The surface this binder covers has aromatic and aliphatic side chains on helices, a neighboring set of strands, and loops that carry charges of both signs. It belongs to a GCN5-related N-acetyltransferase from Terriglobia.

Here is the target: MEIGFRKAQAEDLAFARNLYFETMRWMIERLFGWDQAREEAYFIGFFRLDEVRIITVDNRDVGWIQERLEGTSIDLGSLYVIPAMQRQGIGTQVLQMLLARARSQSKTITLAVVKINPALQLYARHGFRITHEDAYKFYMRADPRFPDKRTVG

And here is the starting design, a 71-residue minibinder: MYTREEAAKILKEFYERASLVPGSVKLHRVVNKSAENEEAIDEYIEFLEKYGDDPVAFNEFLREIGEKYKF

Computed backbone of the complex, before any changes:
């Protein structure tokens, strides 16, 4: 199983949007209710092709990430994997690859995660610590140059 | 129409709802800094009157404000 990345292109928009909705709809419905037109507008507002890479496994598209460099920190805006590939360690392996790259560049990684999103546990296990929060999200940071012990806060 | 206090509250609430999924540490900082800056809030009041709740315009507004004020 070979995990790779490719630069997103315009034709990847539908894949990225549909995967985002499939992944996030239950959380958005639980918190606010779902309005399809509104959610499409929000997605268009924040999705940036130049920040997006498609995750591949054996040259098949399985997910996507959105990243932006902010000084000495990499802001990981999104990480999504198709349901068929979930619980096969793809998310863990991608996160480990991102942390290894950040370590090699002497950078930290920051992200935000919806408080009810199960991915919170994945990030906590990989050395992300909560730095602050808003009404719906935790904001987290990892410094892979100084990895934490297995216990996380 | 809006007081600065009302606009700062609307700015934070709209961002938290609009960015629920593709949140960003940088943009959250821009929102919090804008809510504390009278000049940035005055610009947001003008934005609200012109664009309302348009998420595409809002994202562009945040990027512009962050650069203008070095947030």

Every structure and binding outcome here is computed, with no measured affinity behind it. The binder meets the target through helices 1, 2 and 4 and the loop after helix 1. Each mutant is made from the running best, initially the starting design, and compared with it.

We begin with L20K, whose predicted effect is strongly unfavorable. The binder's loop residue L20 rests against the target's I28, F32 and V114. The mutant cannot be placed reliably, but a charge is plausibly costly among such nonpolar neighbors.

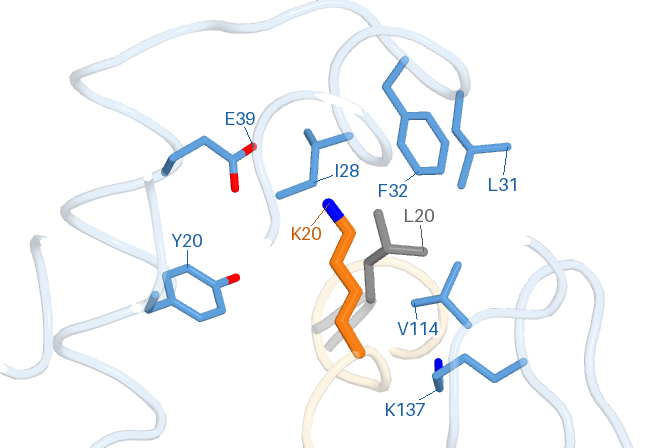
L20K is laid onto the earlier pose, with the old side chain gray, the new one orange, and target residues including I28, F32 and V114 blue. Dashes in these pictures mark polar contacts in a single prediction; the discussion ignores those that don't recur across predictions.

With L20F, engagement with the target likely remains steady. The ring finds different partners, the target's Y20, F43, F46, F47 and W64, while binder S24 loses its hydrogen bonds to target R68 and D75. Gain and loss may cancel, and leucine stays.

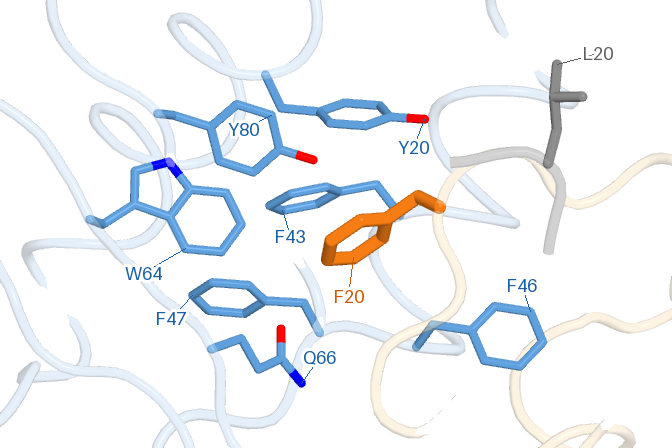
L20F is shown near target Y20, F43, F46, F47 and W64, with the old binder laid onto the new pose.

Set against the running best, A18P is predicted to bind worse. Binder A18, in helix 1, touches the target's Y42 and F46. No dependable pose emerges, though proline, lacking a backbone NH, may disturb the helix.

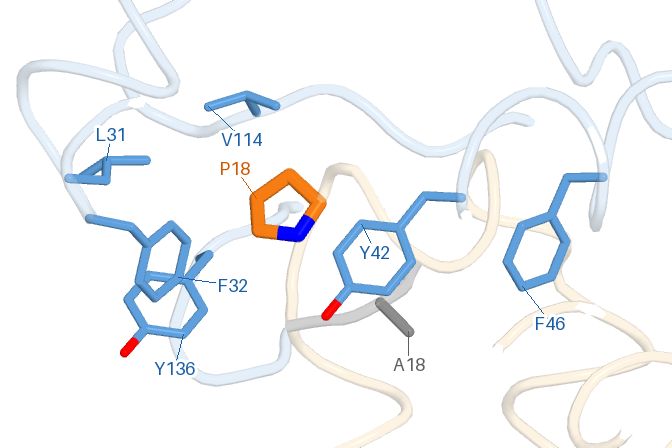
A18P is laid onto the earlier pose, near target Y42 and F46.

For R17W, predicted binding goes down sharply. This helix 1 arginine lies against target F32, close to the like charge of target R38. Tryptophan removes that repulsion, yet leaves the binder's placement uncertain; perhaps a rigid ring cannot fit where a flexible chain does.

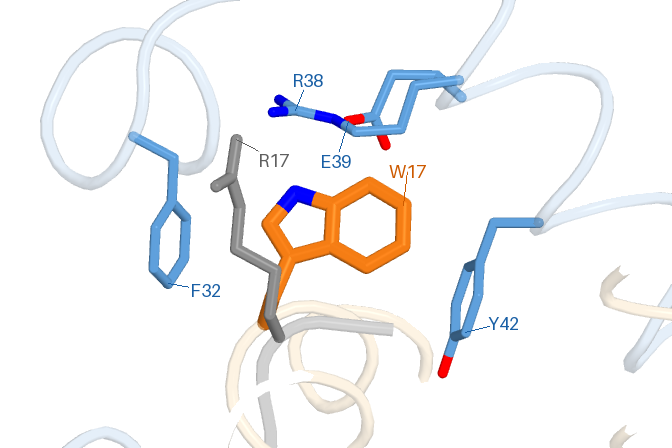
R17W is shown with target F32, R38, E39 and Y42.

R63E has essentially no effect on predicted binding. In helix 4, binder R63 sits near two target arginines, R48 and R68. Glutamate makes a salt bridge with R68, but the packing against R48 and binder S24's hydrogen bond to R68 disappear, possibly offsetting it.

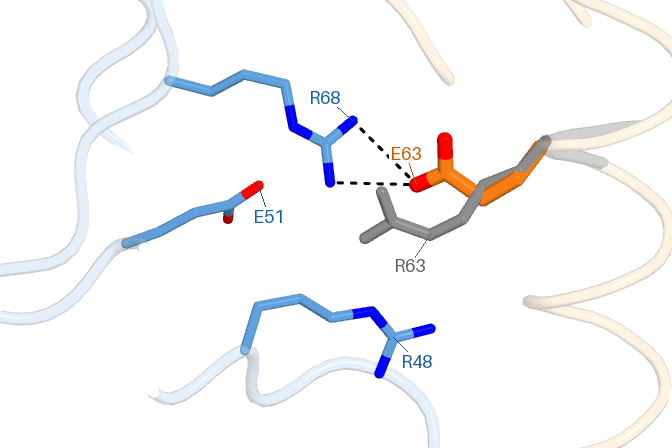
R63E is shown with target R48, E51 and R68.

The computed effect of N59E is unfavorable. Binder N59, in helix 4, hydrogen-bonds to the backbone of target G45 and contacts G45 and F46. The mutant's pose is uncertain, but glutamate's inability to donate a hydrogen bond may matter.

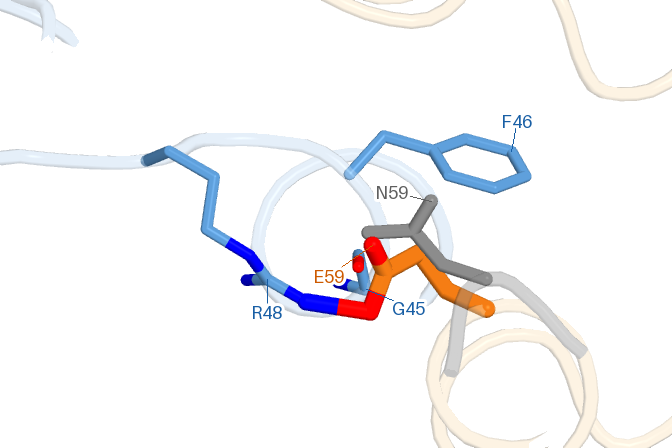
N59E is shown with target G45, F46 and R48.

With P55F, engagement likely fades. This helix 4 proline nestles against the target's A41 and Y42. Phenylalanine may be too bulky there, although we have no trustworthy pose to check.

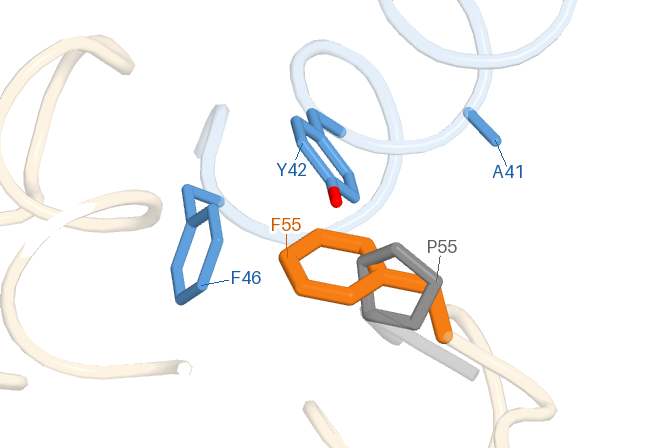
P55F is shown with target A41, Y42 and F46.

Compared with the running best, A18E is predicted to bind worse. The complex is not confidently modelled, but a carboxylate would presumably be a poor replacement for a methyl beside the target's Y42 and F46.

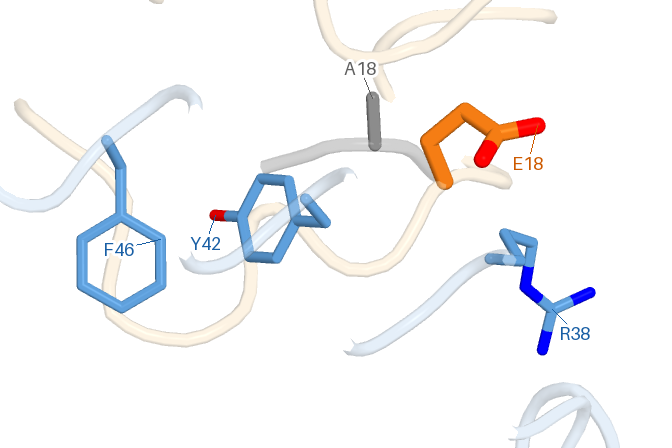
A18E is shown with target R38, Y42 and F46.

For A18L, predicted binding stays put. Leucine keeps target Y42 but loses F46. Binder S19 gains a backbone hydrogen bond to target K137, and binder P22 reaches target Y80. Meanwhile the binder's S24, V56 and N59 lose contacts with the target's R68, G45 and F46, respectively. It looks like an even trade.

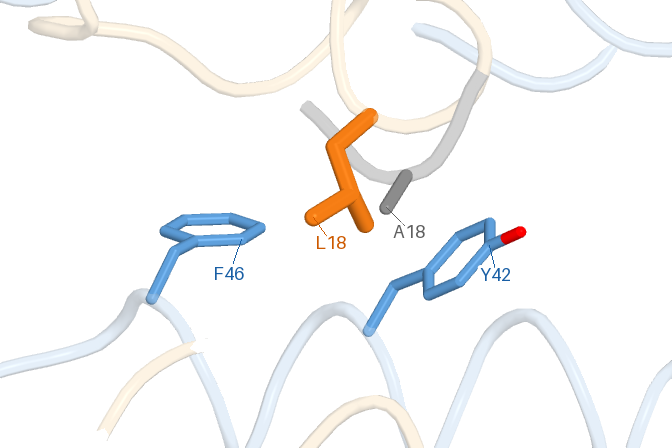
A18L is shown with target Y42 and F46.

S19E greatly weakens predicted binding. The loop serine hydrogen-bonds to target K137, so you might expect glutamate to make a salt bridge. Instead the pose becomes unreliable, suggesting that size or burial counts for more here than opposite charge.

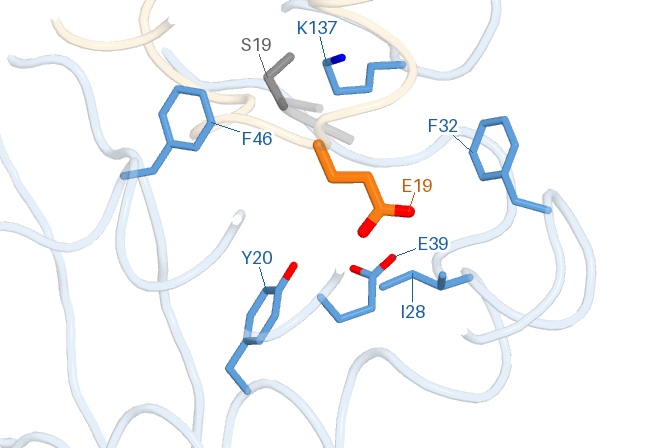
S19E is laid onto the earlier pose, near target E39, F46 and K137.

The predicted effect of Y15P is strongly unfavorable. Binder Y15 only grazes target Y139, which hardly explains the loss, and the mutant has no reliable placement. Proline may disrupt helix 1, or the tyrosine itself may support the binder's shape.

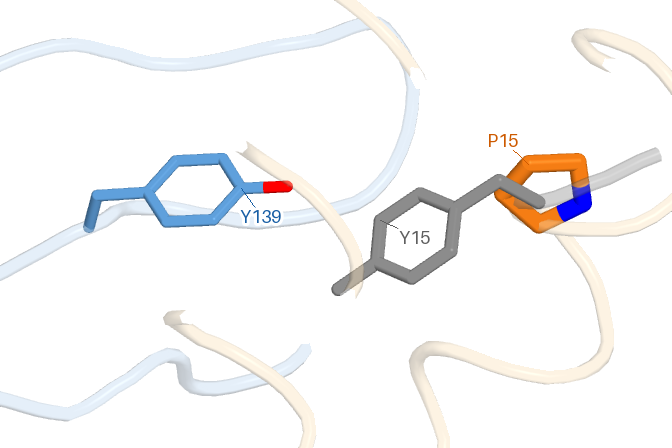
Y15P is shown with target Y139.

With L27W, engagement likely holds steady. The helix 2 leucine touches target F46, whereas tryptophan makes no lasting contact with the target, so this interaction seems dispensable. Our running best is still the starting design.

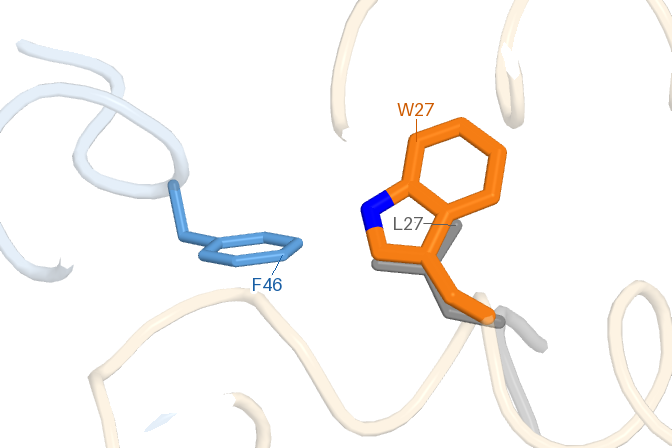
L27W is shown with target F46.

Measured only in the model, H28N binds far better than the running best. In helix 2, histidine simply leans on target Y139. Asparagine keeps that contact and hydrogen-bonds to both Y139 and target H132, its compact amide apparently suiting these polar rings. Elsewhere, binder E16 gains a hydrogen bond to the backbone of target A135 and another, through its own backbone, to target K137. Binder R17 gains a salt bridge with target E39. We carry H28N forward.

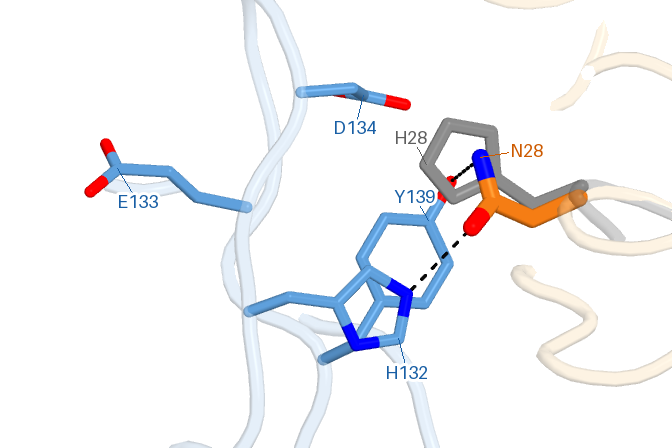
H28N is shown with target H132, E133, D134 and Y139.

For E60F, predicted binding goes down. Binder E60, in helix 4, forms a salt bridge with target R48. Phenylalanine finds no stable partner on the target, so the lost charge pair is the probable cost.

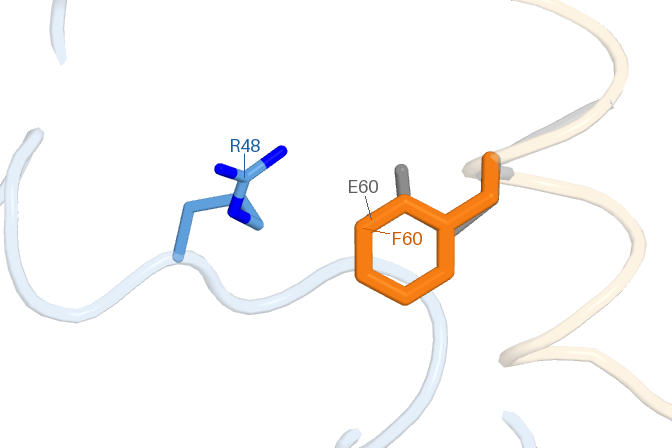
E60F is shown with target R48.

P22A improves predicted binding. The loop proline contacts the target's F46, Q66 and G77, and alanine keeps only G77. But next door, binder V21 now reaches target F46, and its backbone hydrogen-bonds to target S78 and Y80. Removing the ring may let the loop settle against the strand. Although binder N28 loses its hydrogen bond to target Y139, H28N+P22A becomes the running best.

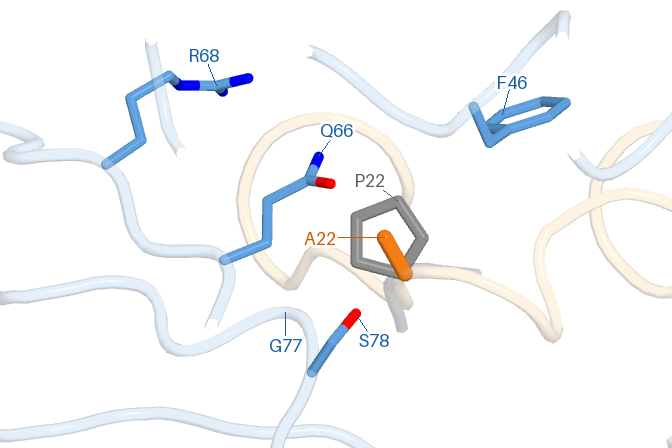
P22A is shown with target F46, Q66, G77 and S78.

The computed effect of Y15L is strongly unfavorable. In the running best, binder Y15 rests on target F46, and leucine does too, but binder E16 loses its hydrogen bond to the backbone of target A135. Since leucine suits helices, the losses with both leucine and proline suggest that tyrosine itself helps position this segment.

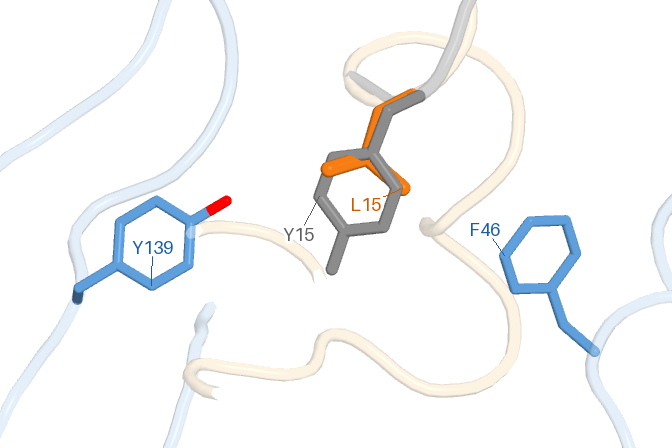
Y15L is shown with target F46 and Y139.

With R63Y, engagement is expected to remain steady. Tyrosine still lies against target R48 and hydrogen-bonds to target R68, removing the repulsion but also the salt bridge that arginine now has with target E51. Binder N59 switches its hydrogen bond from target G45 to R48. These exchanges seem to balance, and arginine stays.

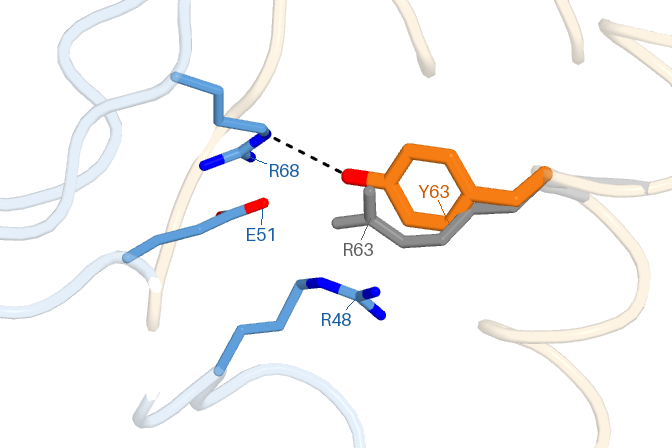
R63Y is shown with target R48, E51 and R68.

Against the running best, N59F is predicted to bind far worse. The ring touches target G45 and F46 but cannot make asparagine's hydrogen bond. Binder L20 gains contact with target Y136, and binder R63 hydrogen-bonds to the target backbone at G45 and F46. However, the binder's Y15 and A18 come away from F46, and its G23 loses a backbone hydrogen bond with target G77. Together with N59E, this suggests that a small, neutral hydrogen-bond donor fits here.

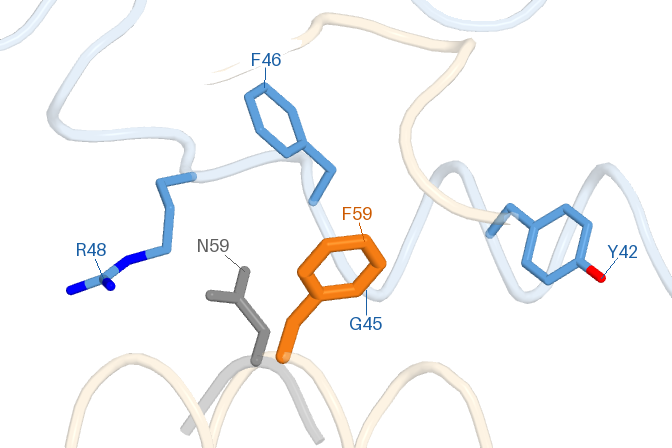
N59F is shown with target Y42, G45, F46 and R48.

A18M leaves predicted binding about the same. Like alanine, methionine contacts target Y42 and F46. Binder A22 picks up target Q66 while binder F14 loses Y42, so the longer chain brings no evident advantage and is not kept.

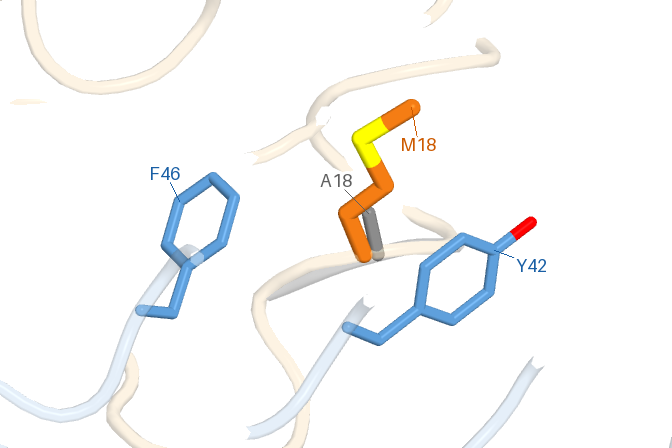
A18M is shown with target Y42 and F46.

The best design overall is therefore H28N+P22A, with a confidently modelled interface and far better predicted binding than the start.

Its sequence is: MYTREEAAKILKEFYERASLVAGSVKLNRVVNKSAENEEAIDEYIEFLEKYGDDPVAFNEFLREIGEKYKF

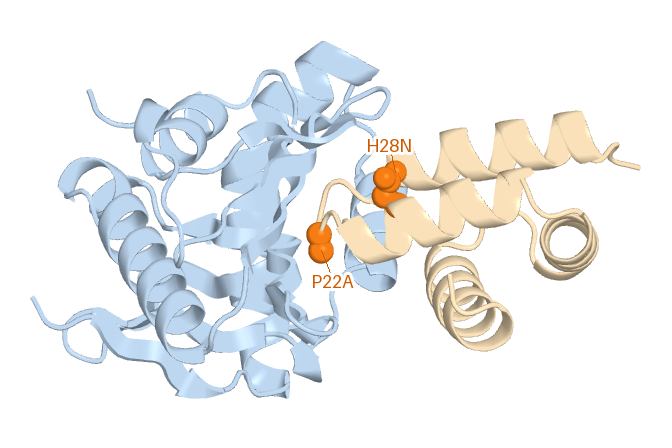
The final complex has the target in pale blue and the binder in pale orange, with the side chains changed by H28N+P22A as orange spheres.

So what does this target want from a binder? The predictions favor asparagine at binder position 28, facing target H132 and Y139, and alanine at 22, in a stretch whose backbone hydrogen-bonds to the target's D75, G77, S78 and Y80. Around the target's Y42 and F46, they favor the binder's tyrosine at 15, a nonpolar, helix-friendly residue at 18, and compact proline at 55. The binder's loop does best with serine at 19 and a hydrophobic residue at 20. Among the polar contacts, the predictions support keeping the binder's R17, N59 and E60, paired with the target's E39, G45 backbone and R48. Binder positions 27 and 63 tolerate the substitutions tried.

The changes to avoid, by these predictions, are proline at binder positions 15 and 18, leucine at 15, glutamate at 18, 19 or 59, lysine at 20, and bulky aromatics at 17, 55, 59 or 60. Although this surface is rich in rings, the predicted gains come from smaller side chains, accompanied by new hydrogen bonds.